Fitting a helical minibinder to a charged face of an archaeal RNA-processing protein

How can a small protein grip a surface crowded with charge? This site, on an RNA-processing protein from a Euryarchaeota archaeon, is rich in lysine and arginine, with glutamates, leucines and a tyrosine among them. Any charge a binder covers gives up water and needs something in return.

Target sequence: MLYARISTERIGVLIGPEGATKDRLQKATGTRISVDSASGEVTIDHAEAQDPVLALKARDIVQAMARGFSEDRAFRLLDEDAYFEVLDIKDFAHSKNRVAQIRARLIGTRGKTRRLIEELTGVEVSVWGHTVALIGGTFEMAIAREAVFMLLRGSEHKTVYRFLERKRADLKVYQMGF

Starting binder, 71 residues: MDEKEYRKRDNAIAEKYDKKYDKIWEKYAKLGSKKGRLKELVEALKKMDKEMTALAKQYHKDQGLPPIPDN

Backbone model:
């Protein structure tokens, strides 16, 4: 039995229209998923699952939707080379005001900072509540994670963008398969 | 130039290119296609880096600091 938690405002994303999202996830992973609407507790029964890796991915997909990813973006985690990571903004801030300030820096004006990270690395980025969540391949994740860490530590946006541009050649070589 | 002027010019470069990124996204949103958008964004980022590097090299020269190494 695997467990996850989702806030009440995100439960609708997990369930989807007429339960379609939950049904899709159950079928794709061979799991049964129950959601307690009052508590937000998600129970993932994998007793009949043929592939234990897919059961773990089901939990990651639920957690990704809980951290602000859409269905389509969260379902990227079914890909063999996709990884999920969550960073807690509160680890870099000791007040609600500082958390809000860092959160705004991660998103940027009109979402610009998040978009640049996504576009230059191919890593999906979601800022939700006090977390920033990432979905991507191993090599791209290392670069995107460092860009996010720079922002969490207070680096200026121009510094982050120059870092990403300078790493773009490394990403291009890796993505071309050598 | 002194440090205050260097910082002012460096920030002005950052603001100039920040507006250029917005214009690139607006252009491709109006076209309804992403084809070429990444290339334009990368070119703008490279130009920003070149301008900032040139400014930093001049600042180091003015201050008698060691030359800025290549990346």
């Amino acid at each position: 039995m695997l467990y996850a938690r989702i806030s009440t405002e995100r439960i609708g994303v997990l369930i989807g229209p007429e339960g379609a999202t939950k049904d899709r996830l159950q079928k794709a992973t061979g799991t049964r998923i129950s959601v307690d609407s009052a508590s937000g507790e998600v129970t993932i029964d994998h007793a009949e699952a043929q592939d234990p890796v897919l059961a773990l991915k089901a939990r990651d997909i639920v957690q990704a939707m809980a951290r602000g990813f859409s269905e389509d973006r969260a379902f990227r985690l079914l890909d063999e080379d996709a990884y999920f990571e969550v960073l807690d903004i509160k680890d870099f801030a000791h007040s609600k005001n500082r958390v809000a300030q860092i959160r705004a820096r991660l998103i940027g004006t009109r979402g610009k900072t998040r978009r640049l990270i996504e576009e230059l690395t191919g890593v999906e980025v979601s800022v939700w509540g006090h977390t920033v969540a990432l979905i991507g391949g191993t090599f791209e994740m290392a670069i995107a994670r460092e860009a996010v860490f720079m922002l969490l530590r207070g680096s200026e946006h121009k510094t982050v963008y120059r870092f990403l541009e300078r790493k773009r050649a490394d990403l291009k070589v890796y993505q071309m398969g050598f | 130039m002194d440090e205050k002027e260097y910082r002012k010019r460096d920030n002005a470069i950052a603001e100039k290119y920040d507006k250029k990124y917005d214009k690139i996204w607006e252009k491709y949103a109006k076209l309804g296609s992403k084809k070429g958008r990444l290339k334009e964004l990368v070119e703008a980022l490279k130009k920003m880096d070149k301008e900032m590097t040139a400014l930093a090299k001049q600042y180091h020269k003015d201050q008698g600091l060691p030359p800025i190494p290549d990346n």

All structures and binding outcomes here come from computational prediction, and none is measured. Two binder helices face the site. Every target residue discussed is numbered above 100, so lower numbers always belong to the binder. Each variant is made from, and compared with, the best design so far, called the baseline.

What happens when K46E reverses a charge on the binder's second helix? The calculation strongly disfavors it. K46 rests against the target's E165, whereas the variant cannot be placed with confidence. Repulsion between neighboring carboxylates is a likely cause.

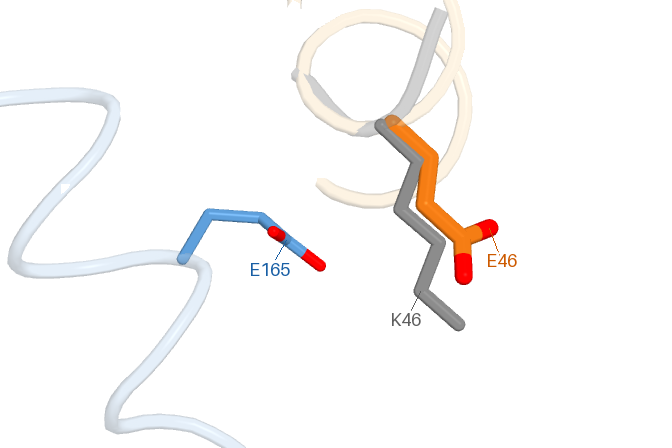
K46E beside target E165, overlaid on the baseline pose, with the old side chain gray, the new one orange and target residues blue. Each close-up shows one of several predicted models, with close polar atoms joined by dashes; the text goes by what most predictions agree on, which may be fewer bonds.

Can D49E, on the same helix, keep the charge and extend its reach? Predicted affinity decreases sharply. D49 forms salt bridges with the target's R162 and R166 while lying near E165. The variant's binding mode is uncertain, but an extra methylene may spoil that delicate placement.

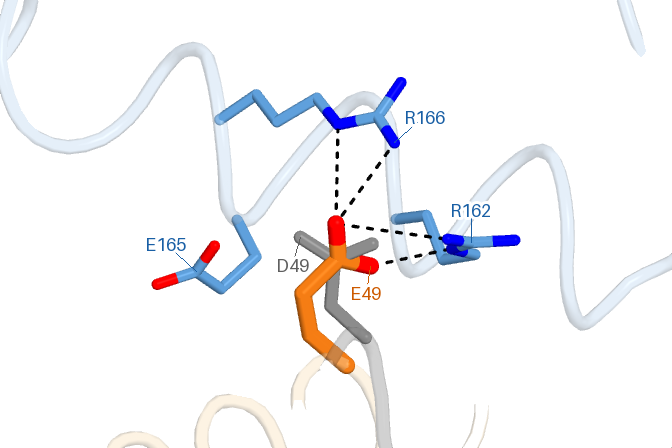
D49E with target R162, E165 and R166.

What about W25D, which puts an acid on the first helix near basic target residues? The result is a large predicted loss. W25 lies against K112, R115 and L116 and hydrogen-bonds to E119, and no reliable arrangement emerges without it. Aspartate presumably covers too little nonpolar surface and may repel E119.

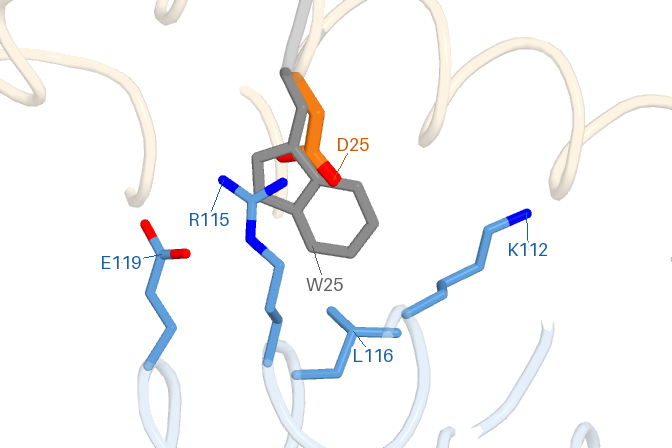
W25D on the baseline pose, with target K112, R115, L116 and E119.

How does D10Q+Y21F fare, removing a charge and a hydroxyl from the first helix? The pair is expected to reduce affinity. In the baseline, D10 pairs with the target's K158 and Y21 touches Y161. The variant's contacts are uncertain, and the two effects cannot be separated.

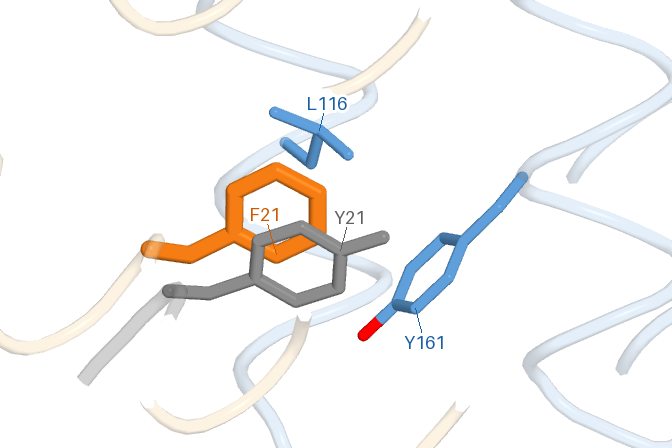
Y21F with target L116 and Y161.

Can an amide replace an acid midway along the first helix, as in D18Q? This is predicted to be very damaging. D18 holds the target's K112 through packing, a salt bridge and a hydrogen bond involving the backbone. With glutamine the complex is poorly defined, plausibly because a longer, neutral side chain cannot reproduce that grip.

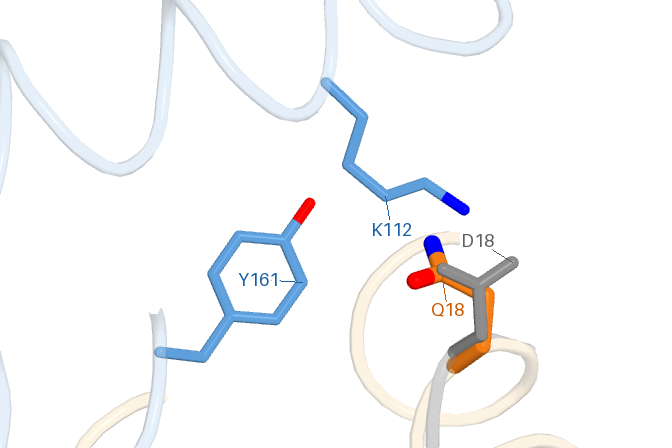
D18Q on the baseline pose, with target K112 and Y161.

What does L38D do on the second helix, at the fringe of the interface? Predicted affinity falls steeply. L38 only grazes the target's E119, L120 and R168, and the variant has no dependable placement. Such light contact explains little, though aspartate could repel E119 or weaken the binder's own helix.

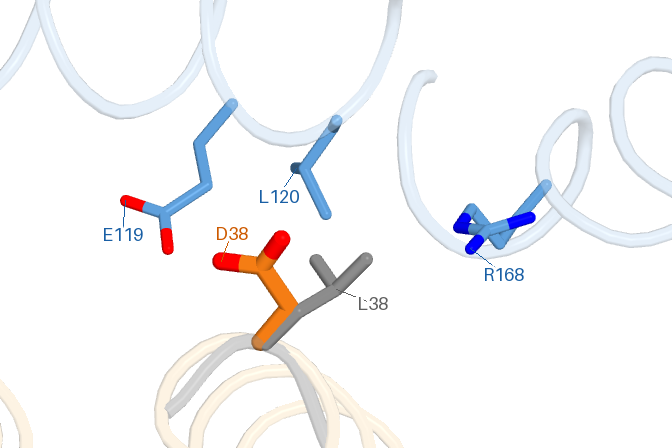
L38D on the baseline pose, with target E119, L120 and R168.

What if D10N removes a charge while keeping nearly the same shape? The calculation disfavors it. N10 still touches the target's K158, but a hydrogen bond replaces the salt bridge. The charge itself therefore seems useful, which may also bear on the earlier variant containing D10Q.

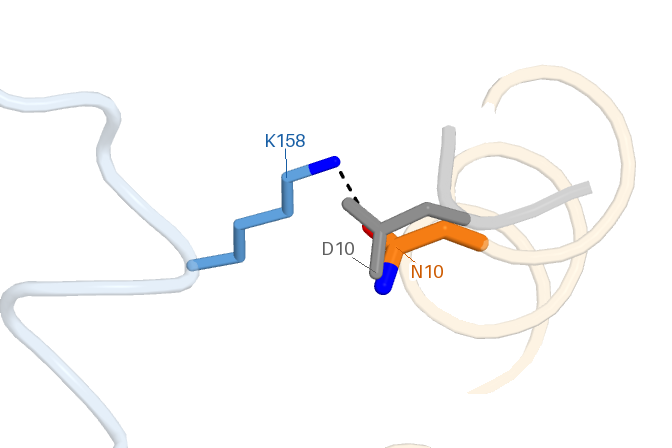
D10N with target K158.

How does L41I+L45F fare, reshaping the second helix's nonpolar face? It brings a large predicted loss. L41 lies against the target's E119, and L45 sits among L120, Y161 and E165. No trustworthy complex results. Isoleucine's branching near the backbone or phenylalanine's bulk might disturb the fit, but neither is tested alone.

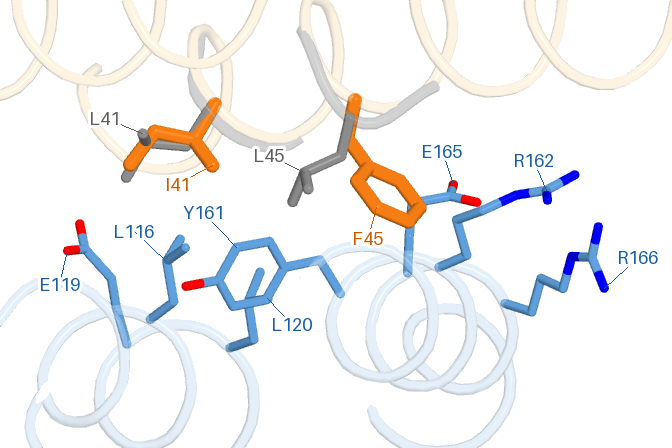
L41I+L45F on the baseline pose, with target L116, E119, L120, Y161, R162, E165 and R166.

What comes of W25F, a smaller aromatic ring? Predicted affinity increases greatly, and this variant becomes the baseline. F25 keeps the packing against the target's K112, R115 and L116 but gives up the hydrogen bond to E119. Meanwhile D22 gains packing against K112, and L41 against L116. The compact ring may let its neighbors settle closer while still supplying the nonpolar surface that aspartate lacks.

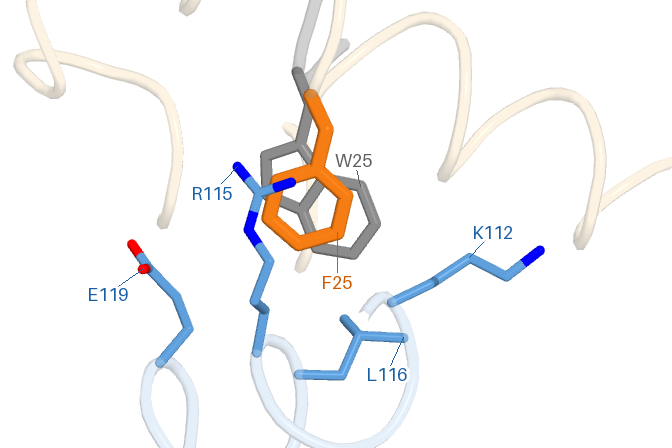
W25F with target K112, R115, L116 and E119.

And Y21L, which trades a ring for an aliphatic chain? It is predicted to be advantageous and is carried forward. In this baseline Y21 touches the target's L116 and Y161. L21 keeps only Y161, and L45 also loses touch with that tyrosine. The contacts do not explain the gain, although a smaller side chain may fit more easily.

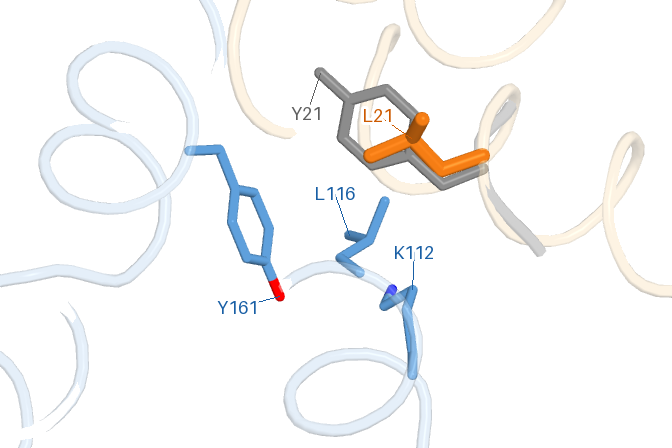
Y21L with target K112, L116 and Y161.

What follows from N11D+A14F, adding charge and bulk to the first helix? The calculation favors the pair, and both changes join the baseline. D11 turns a hydrogen bond with the target's K158 into a salt bridge, despite the nearby E156. Where A14 touches only K158, F14 also reaches H157 and Y161, while M48 loses contact with R162. Charge pairing and broader packing could each contribute.

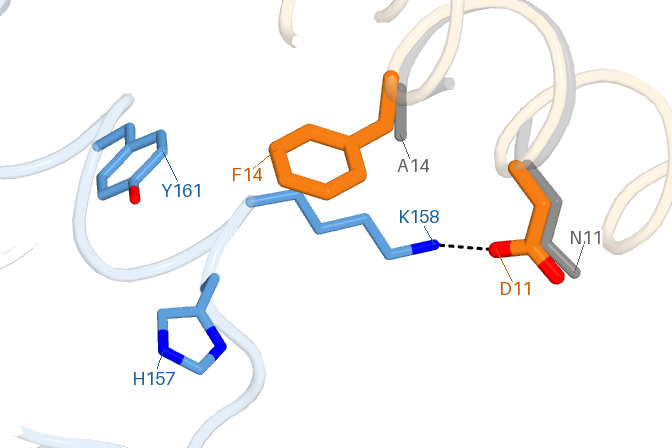
N11D+A14F with target H157, K158 and Y161.

How does the second helix respond to the shorter, polar side chain of M52N? The change is expected to reduce affinity greatly. M52 spans the target's K158 and R162, but N52 reaches only R162. L45 also loses L120, and T53 loses its hydrogen bond to R162. Methionine seems to seat this helix by lying along the hydrocarbon stems of the basic residues.

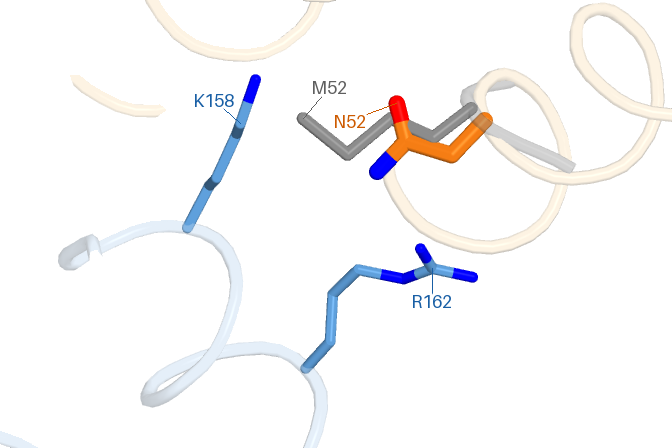
M52N with target K158 and R162.

What does K46R do by swapping one positive group for another? It is predicted to be tolerated, with no clear gain, so K46 stays. R46 forms a salt bridge with the target's E165, and V42 picks up R168. Together with K46E, this suggests that the sign of the charge matters more than the group carrying it.

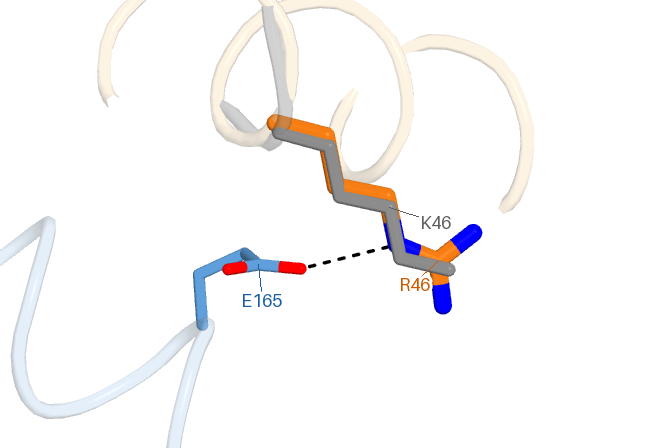
K46R with target E165.

Does the hydroxyl added by F25Y make a difference? Predicted affinity is essentially unchanged, and F25 remains. Y25 meets the same target residues, K112, R115 and L116, and V42 again reaches R168. The six-membered ring appears to be what counts.

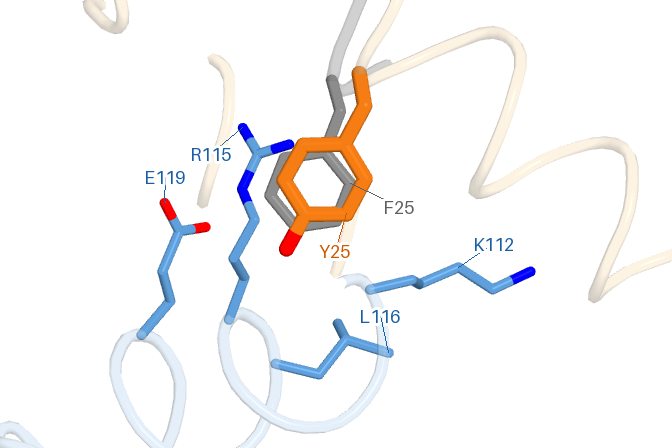
F25Y with target K112, R115, L116 and E119.

What of F14T+D22E, shrinking one side chain and lengthening another on the first helix? The calculation strongly disfavors the combination. T14 retains the target's K158 but loses H157 and Y161. E22 keeps K112 but lacks the salt bridge that D22 makes with R110, and D11 no longer pairs with K158. Either change, or both, could be responsible.

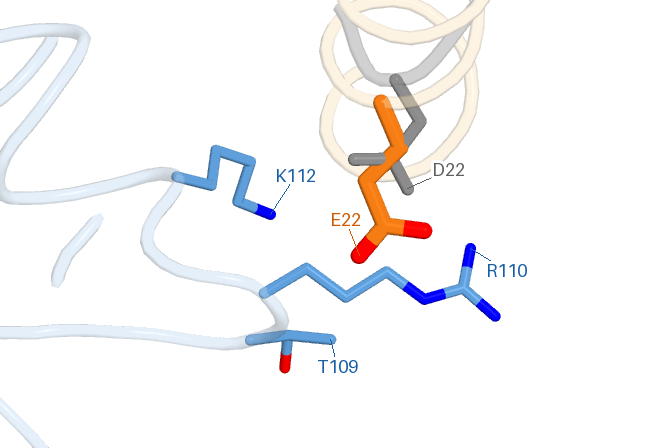
D22E with target T109, R110 and K112.

Does moving a branch matter, as in L21I? The change is predicted to be about neutral, so L21 stays. I21 keeps contact with the target's Y161 and adds K112, without evident benefit. Either aliphatic shape seems to suit this position.

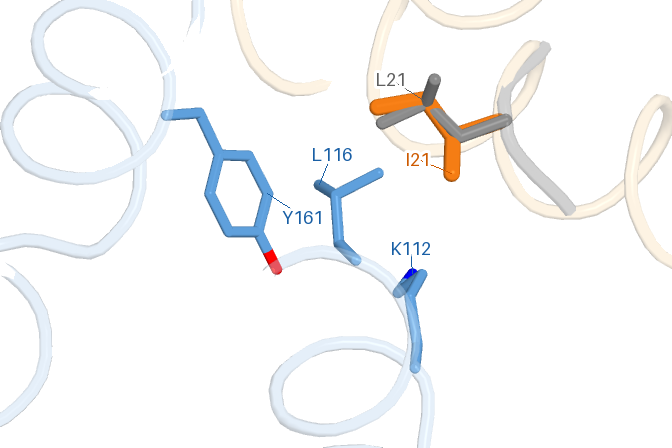
L21I with target K112, L116 and Y161.

The best design overall carries N11D+A14F+Y21L+W25F. It shows a large predicted gain over the start, and its interface is modelled with confidence.

Final binder: MDEKEYRKRDDAIFEKYDKKLDKIFEKYAKLGSKKGRLKELVEALKKMDKEMTALAKQYHKDQGLPPIPDN

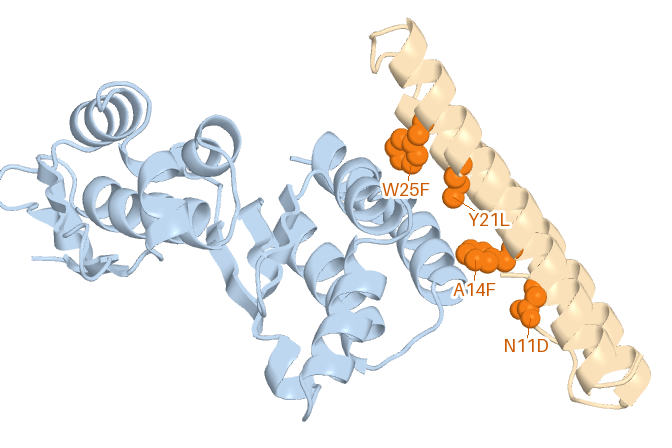
The final complex, with the target pale blue, the binder pale orange and side chains that differ from the start as orange spheres.

What, then, does this target want? The predictions favor short acids facing its basic residues: D10 at K158, D18 at K112, and D49 at R162 and R166. D11 at K158 and D22 at R110 and K112 fit this pattern, though neither is tested alone. Position 46 suits lysine or arginine beside E165, and the untested R37 and T53 add polar links to E119 and R162.

Between the charges, the predictions favor well-fitted nonpolar side chains: phenylalanine or tyrosine at 25, leucine or isoleucine at 21, and methionine at 52. They also support F14, alongside D11, and keeping the leucines at 38, 41 and 45. They argue against acids at 25, 38 or 46, amides at 10, 18 or 52, and a longer acid at 49. An added contact alone does not ensure higher predicted affinity.